The target is a DUF3846 domain-containing protein from Alphaproteobacteria.

Target sequence: MGDRVSVTITIGGILAAARTDDFVAVVQAARLTTEWDGEPFDNTQFPDDGPLRLYAQGVRNGEIPDVEDFCCANDLPFVRWSGGASGAFAPEIVIWTGQGERHSFGADEDGAIVMSADEARDLGSYEAISKHFQDGTYEPPAFQVAS

Starting minibinder sequence: MTKEEQREIDKKAKRAFLKALKEKKKELGLKKPEEIPSATFEELMKLLKDAGMKLISRKQYEEIFEKAFAN

Predicted starting complex, target first:
């Protein structure tokens, strides 16, 4: 069976007003809230400043694919962290910058990026490893709802 | 294996890596880490893997290279 772990996701960009009801529904279905164990998400909780930060506990395999897919389809960059389950999977950070493919980074339980010696060897240079670590510090822009 | 045993492995691996890195720096006349040839870099990463270090944090990576090249 799947292991249940904590997930956070930070979302930025401009959500079309016409998509707001669908966004709220997708976030609610994933049981993401604006604080740990918080009230169900609704349209009164969009941030006044900065990106939208969302939290969930007990997420099967740390996966929130409907939210991430919605973000990619609606040009909403994000950073997702998921905790690890010993013997099953490691903590992970997934980043989508608003273009291209999603990028996965190994993480620890504190959300810091780590890499294996094999990953470091495959990157092949001091600069490539430094860039990998720098890329993992991506922060989404402010979240806004457009008219 | 316990988290404490892994920490000891990591500590020894980092020490061996730093020593090997300093030796290559001297042997090849390197002034900065960007000058490390790719074949040498592969040898150094293999040393970490063979010593049993599983994961490298950004902090550990930066500290090792800063220490090796700071003189």
């Amino acid at each position: 069976m799947g292991d249940r772990v904590s997930v956070t996701i930070t979302i930025g960009g401009i959500l079309a007003a016409a998509r707001t009801d669908d966004f709220v529904a997708v976030v609610q279905a994933a049981r993401l809230t604006t604080e740990w164990d918080g009230e169900p998400f609704d349209n009164t909780q969009f941030p006044d400043d900065g990106p939208l930060r969302l939290y969930a506990q007990g997420v099967r395999n740390g996966e929130i694919p409907d939210v991430e897919d919605f973000c990619c389809a609606n040009d909403l960059p994000f950073v997702r962290w998921s905790g690890g389950a010993s013997g099953a999977f490691a903590p992970e950070i997934v980043i989508w910058t608003g273009q291209g493919e999603r990028h996965s980074f190994g993480a620890d339980e504190d959300g810091a990026i780590v890499m294996s010696a094999d990953e470091a060897r495959d990157l092949g240079s001091y600069e490539a490893i430094s860039k990998h670590f720098q890329d993992g510090t991506y922060e989404p822009p402010a979240f806004q709802v457009a008219s | 294996m316990t988290k404490e045993e892994q920490r000891e492995i990591d500590k020894k691996a980092k020490r061996a890596f730093l020593k090997a890195l300093k030796e290559k720096k001297k042997e090849l006349g390197l002034k900065k880490p960007e000058e490390i040839p790719s074949a040498t870099f592969e040898e150094l990463m293999k040393l970490l893997k063979d010593a049993g270090m599983k994961l490298i944090s950004r902090k550990q990576y930066e500290e090792i290279f800063e220490k090796a090249f700071a003189n």

All structures and binding outcomes here are computer predictions, not measurements.

## Variant 1

With E34W, K49E and F65Q, the binder is predicted to bind far more weakly than the starting design. E49 trades a salt bridge with target D118 for one with target R121, leaving two negative charges close together. W34 and Q65 still lie against target Y126, but binder F41 loses its contact with that residue and binder Y61 its hydrogen bond. Both repulsion and disturbed packing may contribute.

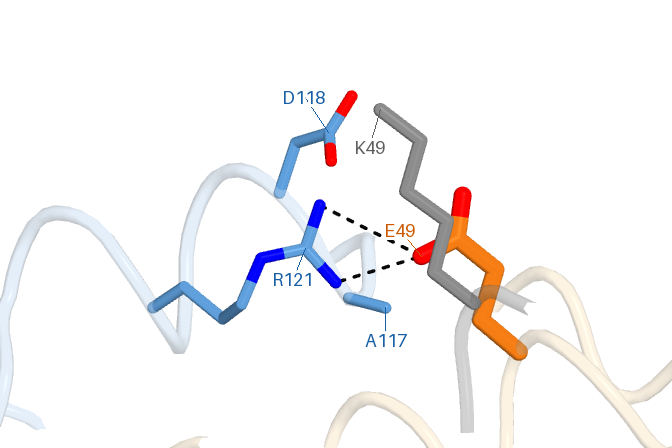
K49E beside target A117, D118 and R121, with the old side chain gray, the new one orange and target residues blue. In every panel, a dashed line is a polar contact in that particular model; only those that persist from model to model count as bonds in the text.

## Variant 2

Carrying Y61F, the binder forms a stronger predicted interaction than the starting design. In helix 3, the ring still rests on target Y126, I129 and F133, but gives up its hydrogen bond to the Y126 backbone. This largely hydrophobic patch probably repays too little of the cost of burying a hydroxyl. Y61F is carried forward.

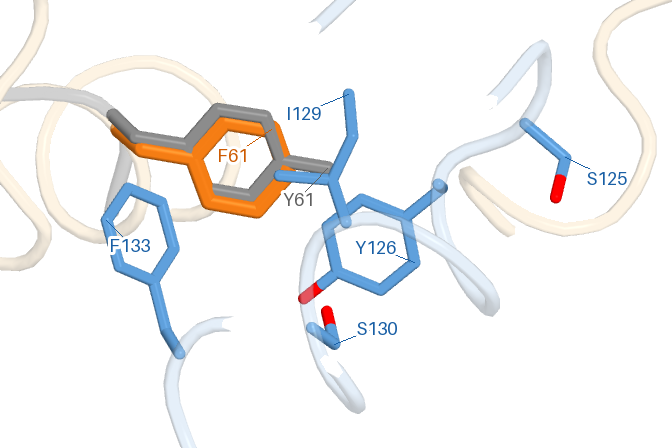
Y61F among target Y126, I129, S130 and F133.

## Variant 3

Predicted affinity with E34L, L48M and L55K falls below that of the best design so far. L34 keeps target Y126 and E127, M48 in helix 2 sits more fully on target A117, and loop residue K55 adds target M115 to its contact with V114. The added contacts do not explain the loss, though a charged lysine may suit those nonpolar neighbours poorly.

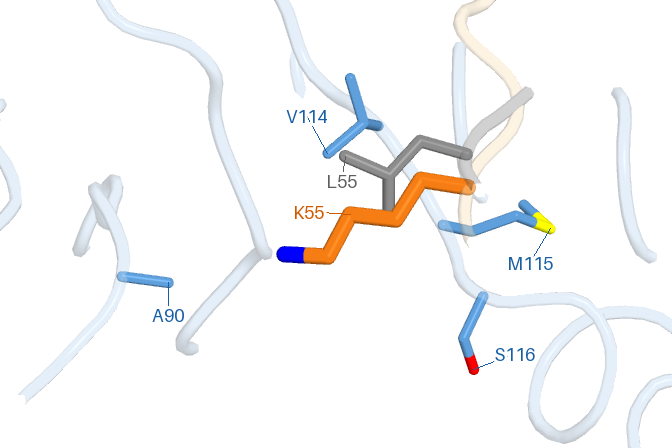
L55K near target V114, M115 and S116.

## Variant 4

The E42K, R58V and F61Y variant, modelled with the target, seems a weaker binder than the best design so far. K42 in helix 2 places a positive charge against target R121 and also reaches G124. In helix 3, V58 stays on target F133, while Y61 hydrogen bonds to target S130 and the Y126 backbone. Restoring the hydroxyl plausibly accounts for part of the decline.

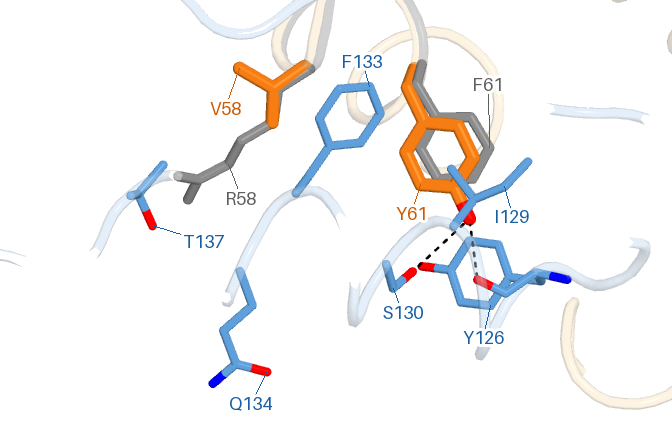
F61Y and R58V with target Y126, I129, S130 and F133.

## Variant 5

Relative to the best design so far, P33V, E34R and F65Y make a far poorer predicted binder. Loop residues P33 and E34 and helix 3 residue F65 all contact target Y126 before the swaps, and E34 also meets target E127. Afterwards the binder cannot be placed reliably, so disruption around Y126 is only a possible cause.

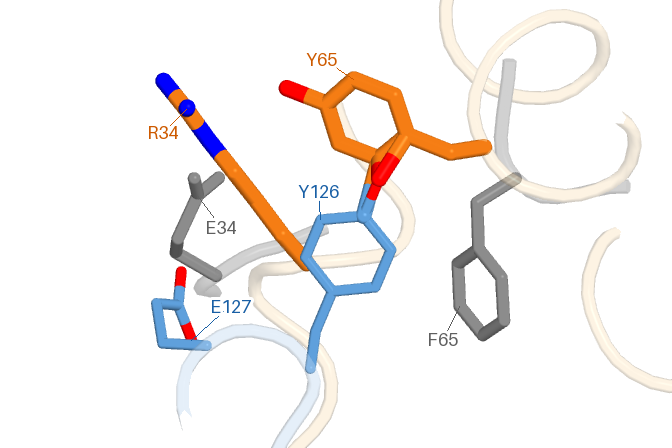
E34R and F65Y with target Y126 and E127.

## Variant 6

Set against the best design so far, the F41V and M45Y variant is predicted to bind more weakly. In helix 2, the small V41 keeps target G124 and S125 but no longer reaches Y126 or I129. Y45 keeps target A120 and exchanges R121 for A117 and I129. New hydrogen bonds from binder S38 and R58 to the target backbone apparently do not offset the rearranged packing.

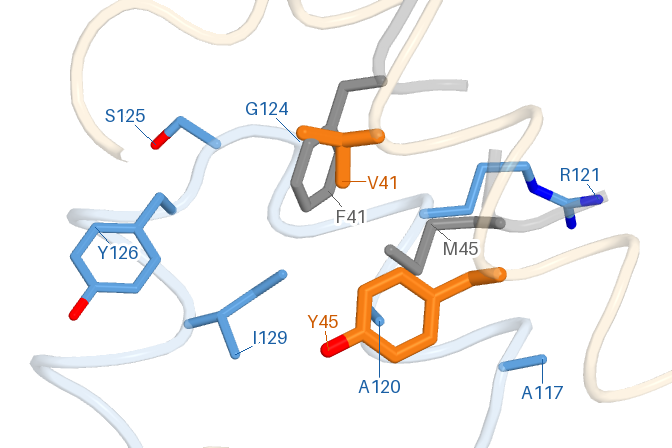
F41V and M45Y with target A120, G124, Y126 and I129.

## Variant 7

Carrying E34D, F61R and F65W, the binder has a far weaker computed interaction than the best design so far. All three original residues touch target Y126, and no dependable arrangement of the complex emerges once they change. Arginine in place of the ring facing target I129 and F133 is a likely liability, although its effect is not isolated.

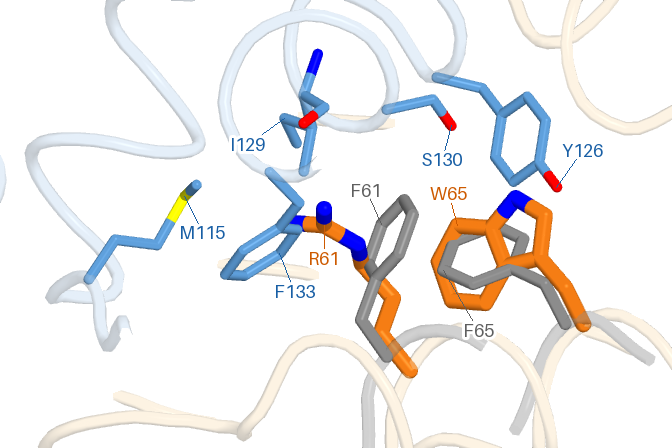
F61R and F65W, laid onto the earlier design's pose, with target Y126, I129 and F133.

## Variant 8

For M45Y and K49N, expected affinity is lower than for the best design so far. Y45 again leaves target R121 and reaches I129. One helical turn along, N49 loses the salt bridge to target D118 and only grazes A117. Either change could be costly, despite a new backbone hydrogen bond between binder K54 and target A117.

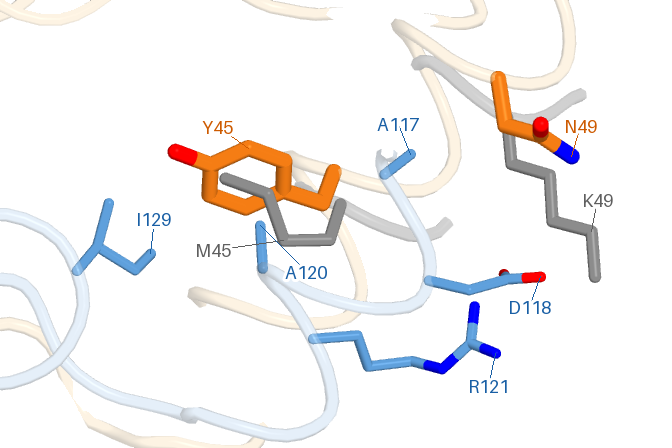
M45Y and K49N with target A117, D118, A120 and I129.

## Variant 9

The E42A variant, modelled in the complex, appears to bind about as well as the best design so far. Glutamate lies against target R121, whereas alanine hardly reaches it, suggesting that this particular contact adds little. The swap is not kept.

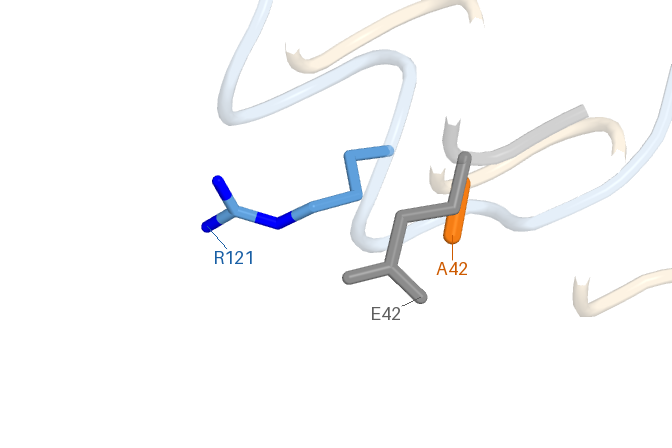
E42A beside target R121.

## Variant 10

Compared with the best design so far, K49E, I56M and R58V give a poorer predicted binder. Loop residue M56 preserves the backbone hydrogen bond with target M115, and V58 remains on target F133. The clearest change is at E49, which pairs with target R121 but faces the like charge of D118. That exchange may be unfavorable, though the other swaps could share the cost.

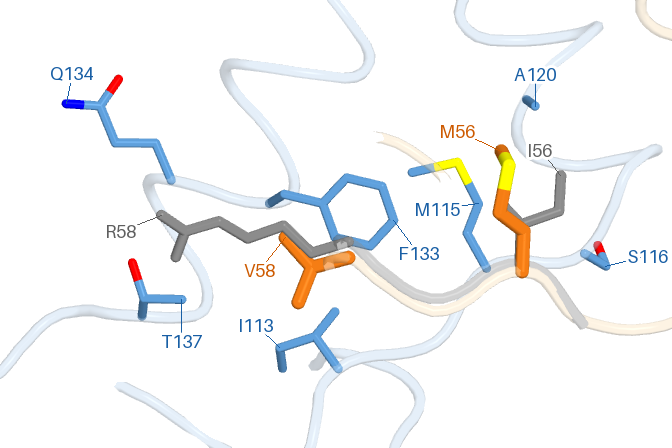
I56M and R58V with target M115, A120 and F133.

## Variant 11

With R58V and F61Y, the variant is predicted to bind far more weakly than the best design so far. V58 stays on target F133 and gains a backbone hydrogen bond with I113, while Y61 again bonds to target Y126 and S130. Burying the hydroxyl may outweigh these bonds. The contacts do not explain why the drop exceeds that of variant 4, which also carries E42K.

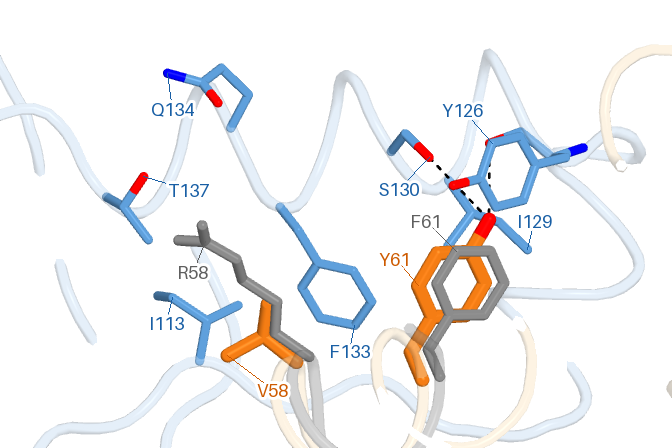
F61Y and R58V with target I113, Y126, S130 and F133.

## Variant 12

Carrying K46Q and I56F, the binder forms a stronger modelled interaction than the best design so far. In helix 2, Q46 hydrogen bonds to target R121, where lysine has no lasting contact. F56 keeps the backbone bond to target M115 and adds ring contacts with M115, A120 and F133. The neutral polar partner and the added hydrophobic burial could each help, and both swaps are carried forward.

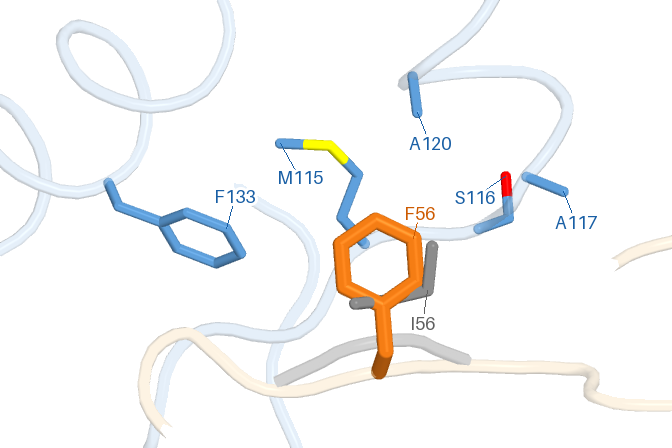
I56F among target M115, A120 and F133.

## Variant 13

Predicted affinity with F56R, S57G and R58H is far below that of the best design so far. R56 touches only target V114, losing the ring's contacts and the backbone bond to M115, which now bonds to binder L55. G57 bonds to the backbone of target I113, and H58 lies on target F133, Q134 and T137. The loop seems to shift, probably at the expense of hydrophobic burial.

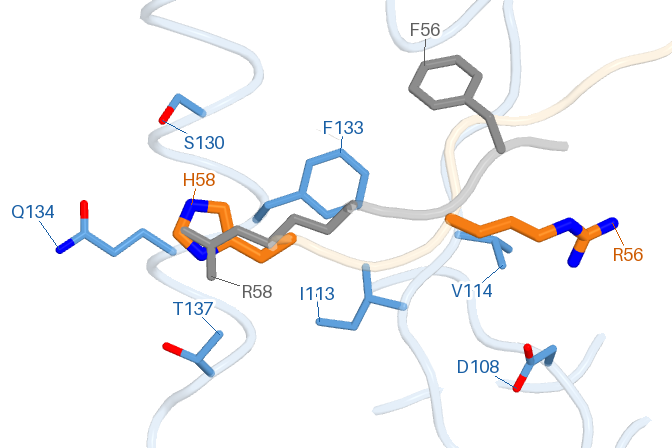
F56R and R58H with target V114, F133, Q134 and T137.

## Variant 14

Modelled with the target, the E23A, F41L and M45L variant seems about equal to the best design so far. Position 23 in helix 1 makes no stable contact either way, and L45 keeps target A120 and R121. L41 retains only target S125. Binder S38 gains a hydrogen bond to the target G124 backbone while binder Q46 loses its bond to target R121, so gains and losses may cancel. The variant is set aside.

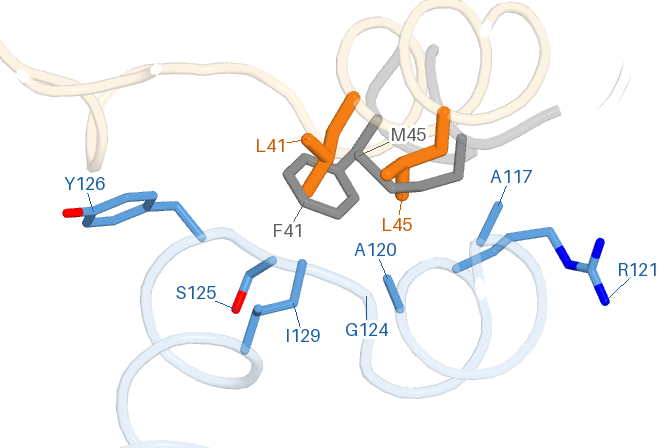
F41L and M45L with target A120, R121, G124 and S125.

## Variant 15

Relative to the best design so far, F41L, E42D and R58M make a better predicted binder. L41 rests on target S125 and I129, giving up G124 and Y126, and binder S38 again bonds to the G124 backbone. The shorter D42 turns simple contact with target R121 into a salt bridge. M58 loses a hydrogen bond to target Q134 but covers T137 as well as F133. Charge pairing and nonpolar packing may both contribute, and all three swaps are kept.

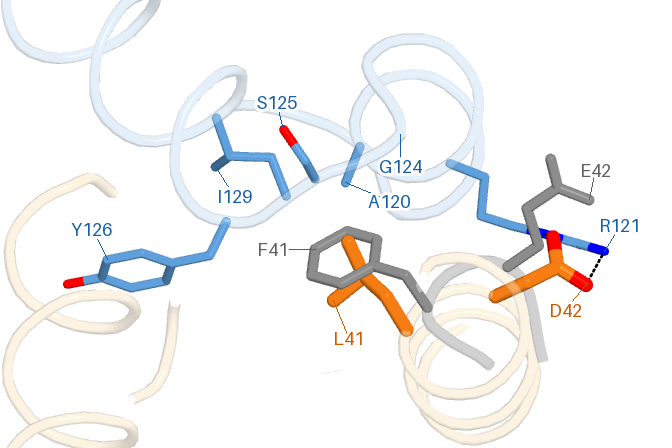
F41L and E42D with target R121, G124, S125 and I129.

## Variant 16

Against the best design so far, the L41F, D42E and F61I variant is expected to bind more weakly. F41 regains target G124 and Y126, but E42 loses the salt bridge to target R121. Where F61 spans target Y126, I129, S130 and F133, I61 merely brushes I129 and F133. Either loss could explain the decline.

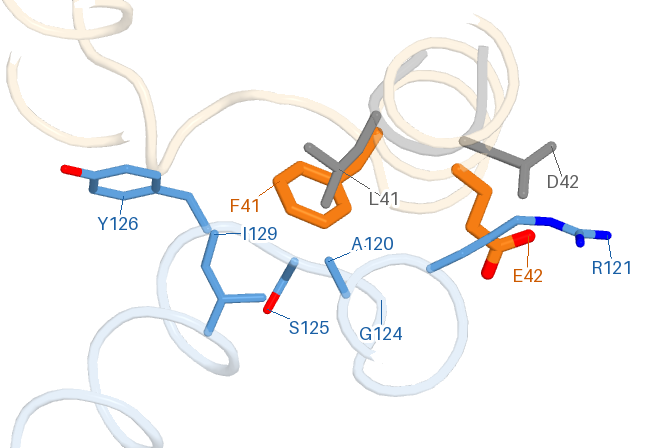
L41F and D42E with target R121, G124, Y126 and I129.

## Variant 17

Carrying K49H and F56V, the binder makes a weaker predicted interaction than the best design so far. H49 touches target A117 instead of pairing with D118. V56 holds the backbone bond to target M115 but loses the side-chain contacts with M115, A120 and F133. Binder M45 and Q46 also let go of target R121, so the cost is probably spread over several contacts.

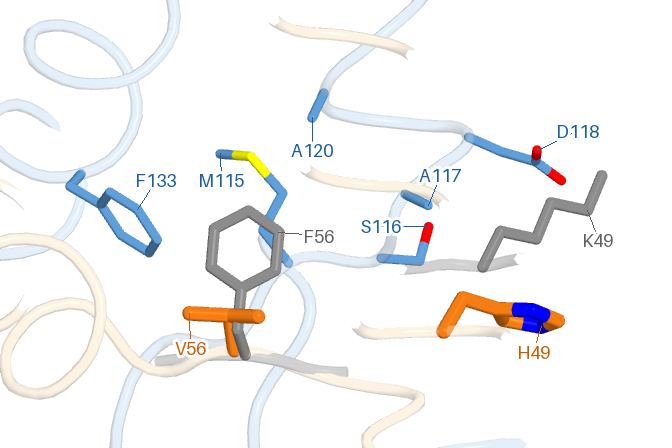
F56V and K49H with target M115, D118, A120 and F133.

## Variant 18

For L48V and F61L, computed affinity is far lower than for the best design so far. V48 loses only a marginal contact with target A117. L61 keeps target F133 but loses Y126, I129 and S130, making removal of the ring the likelier cause.

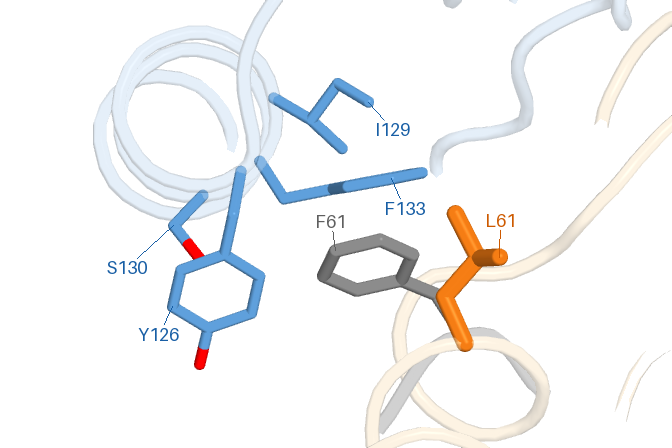
F61L among target Y126, I129, S130 and F133.

## The final design

The best design overall is variant 15, carrying F41L, E42D, K46Q, I56F, R58M and Y61F. It is predicted to bind far better than the starting design, and its interface is modelled with confidence.

Final sequence: MTKEEQREIDKKAKRAFLKALKEKKKELGLKKPEEIPSATLDELMQLLKDAGMKLFSMKQFEEIFEKAFAN

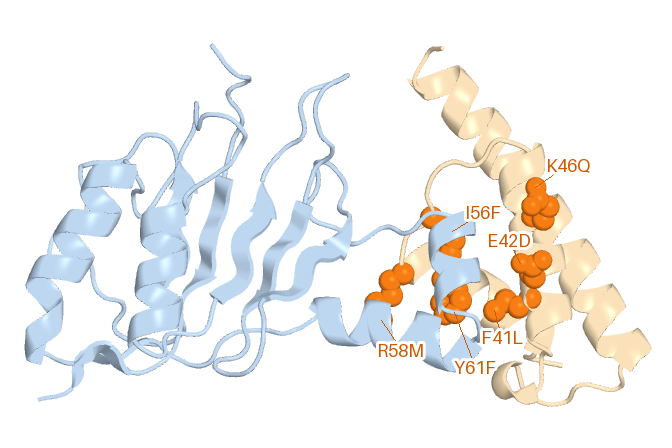
The final complex, with the target pale blue, the binder pale orange and side chains that differ from the start as orange spheres.

## What this target wants

The predictions favor phenylalanine at binder positions 56 and 61, together covering target M115, A120, Y126, I129 and F133, with a backbone hydrogen bond from position 56 to M115. Only the gain from Y61F is isolated by a single swap. Variants that replace F61 with tyrosine, or either ring with an aliphatic residue or arginine, all fare worse.

Along helix 2, the favored binder offers D42 and Q46 to target R121, and K49 to target D118. Leucine is accommodated at binder position 41, and methionine at 45 and 58. Binder P33, E34 and F65 surround target Y126, while binder L55 lies on target V114.

On the evidence of combined swaps, avoid changing those four residues, replacing K49, or putting tyrosine at 45 or valine at 58. Extra hydrogen bonds alone are a poor guide to predicted binding here.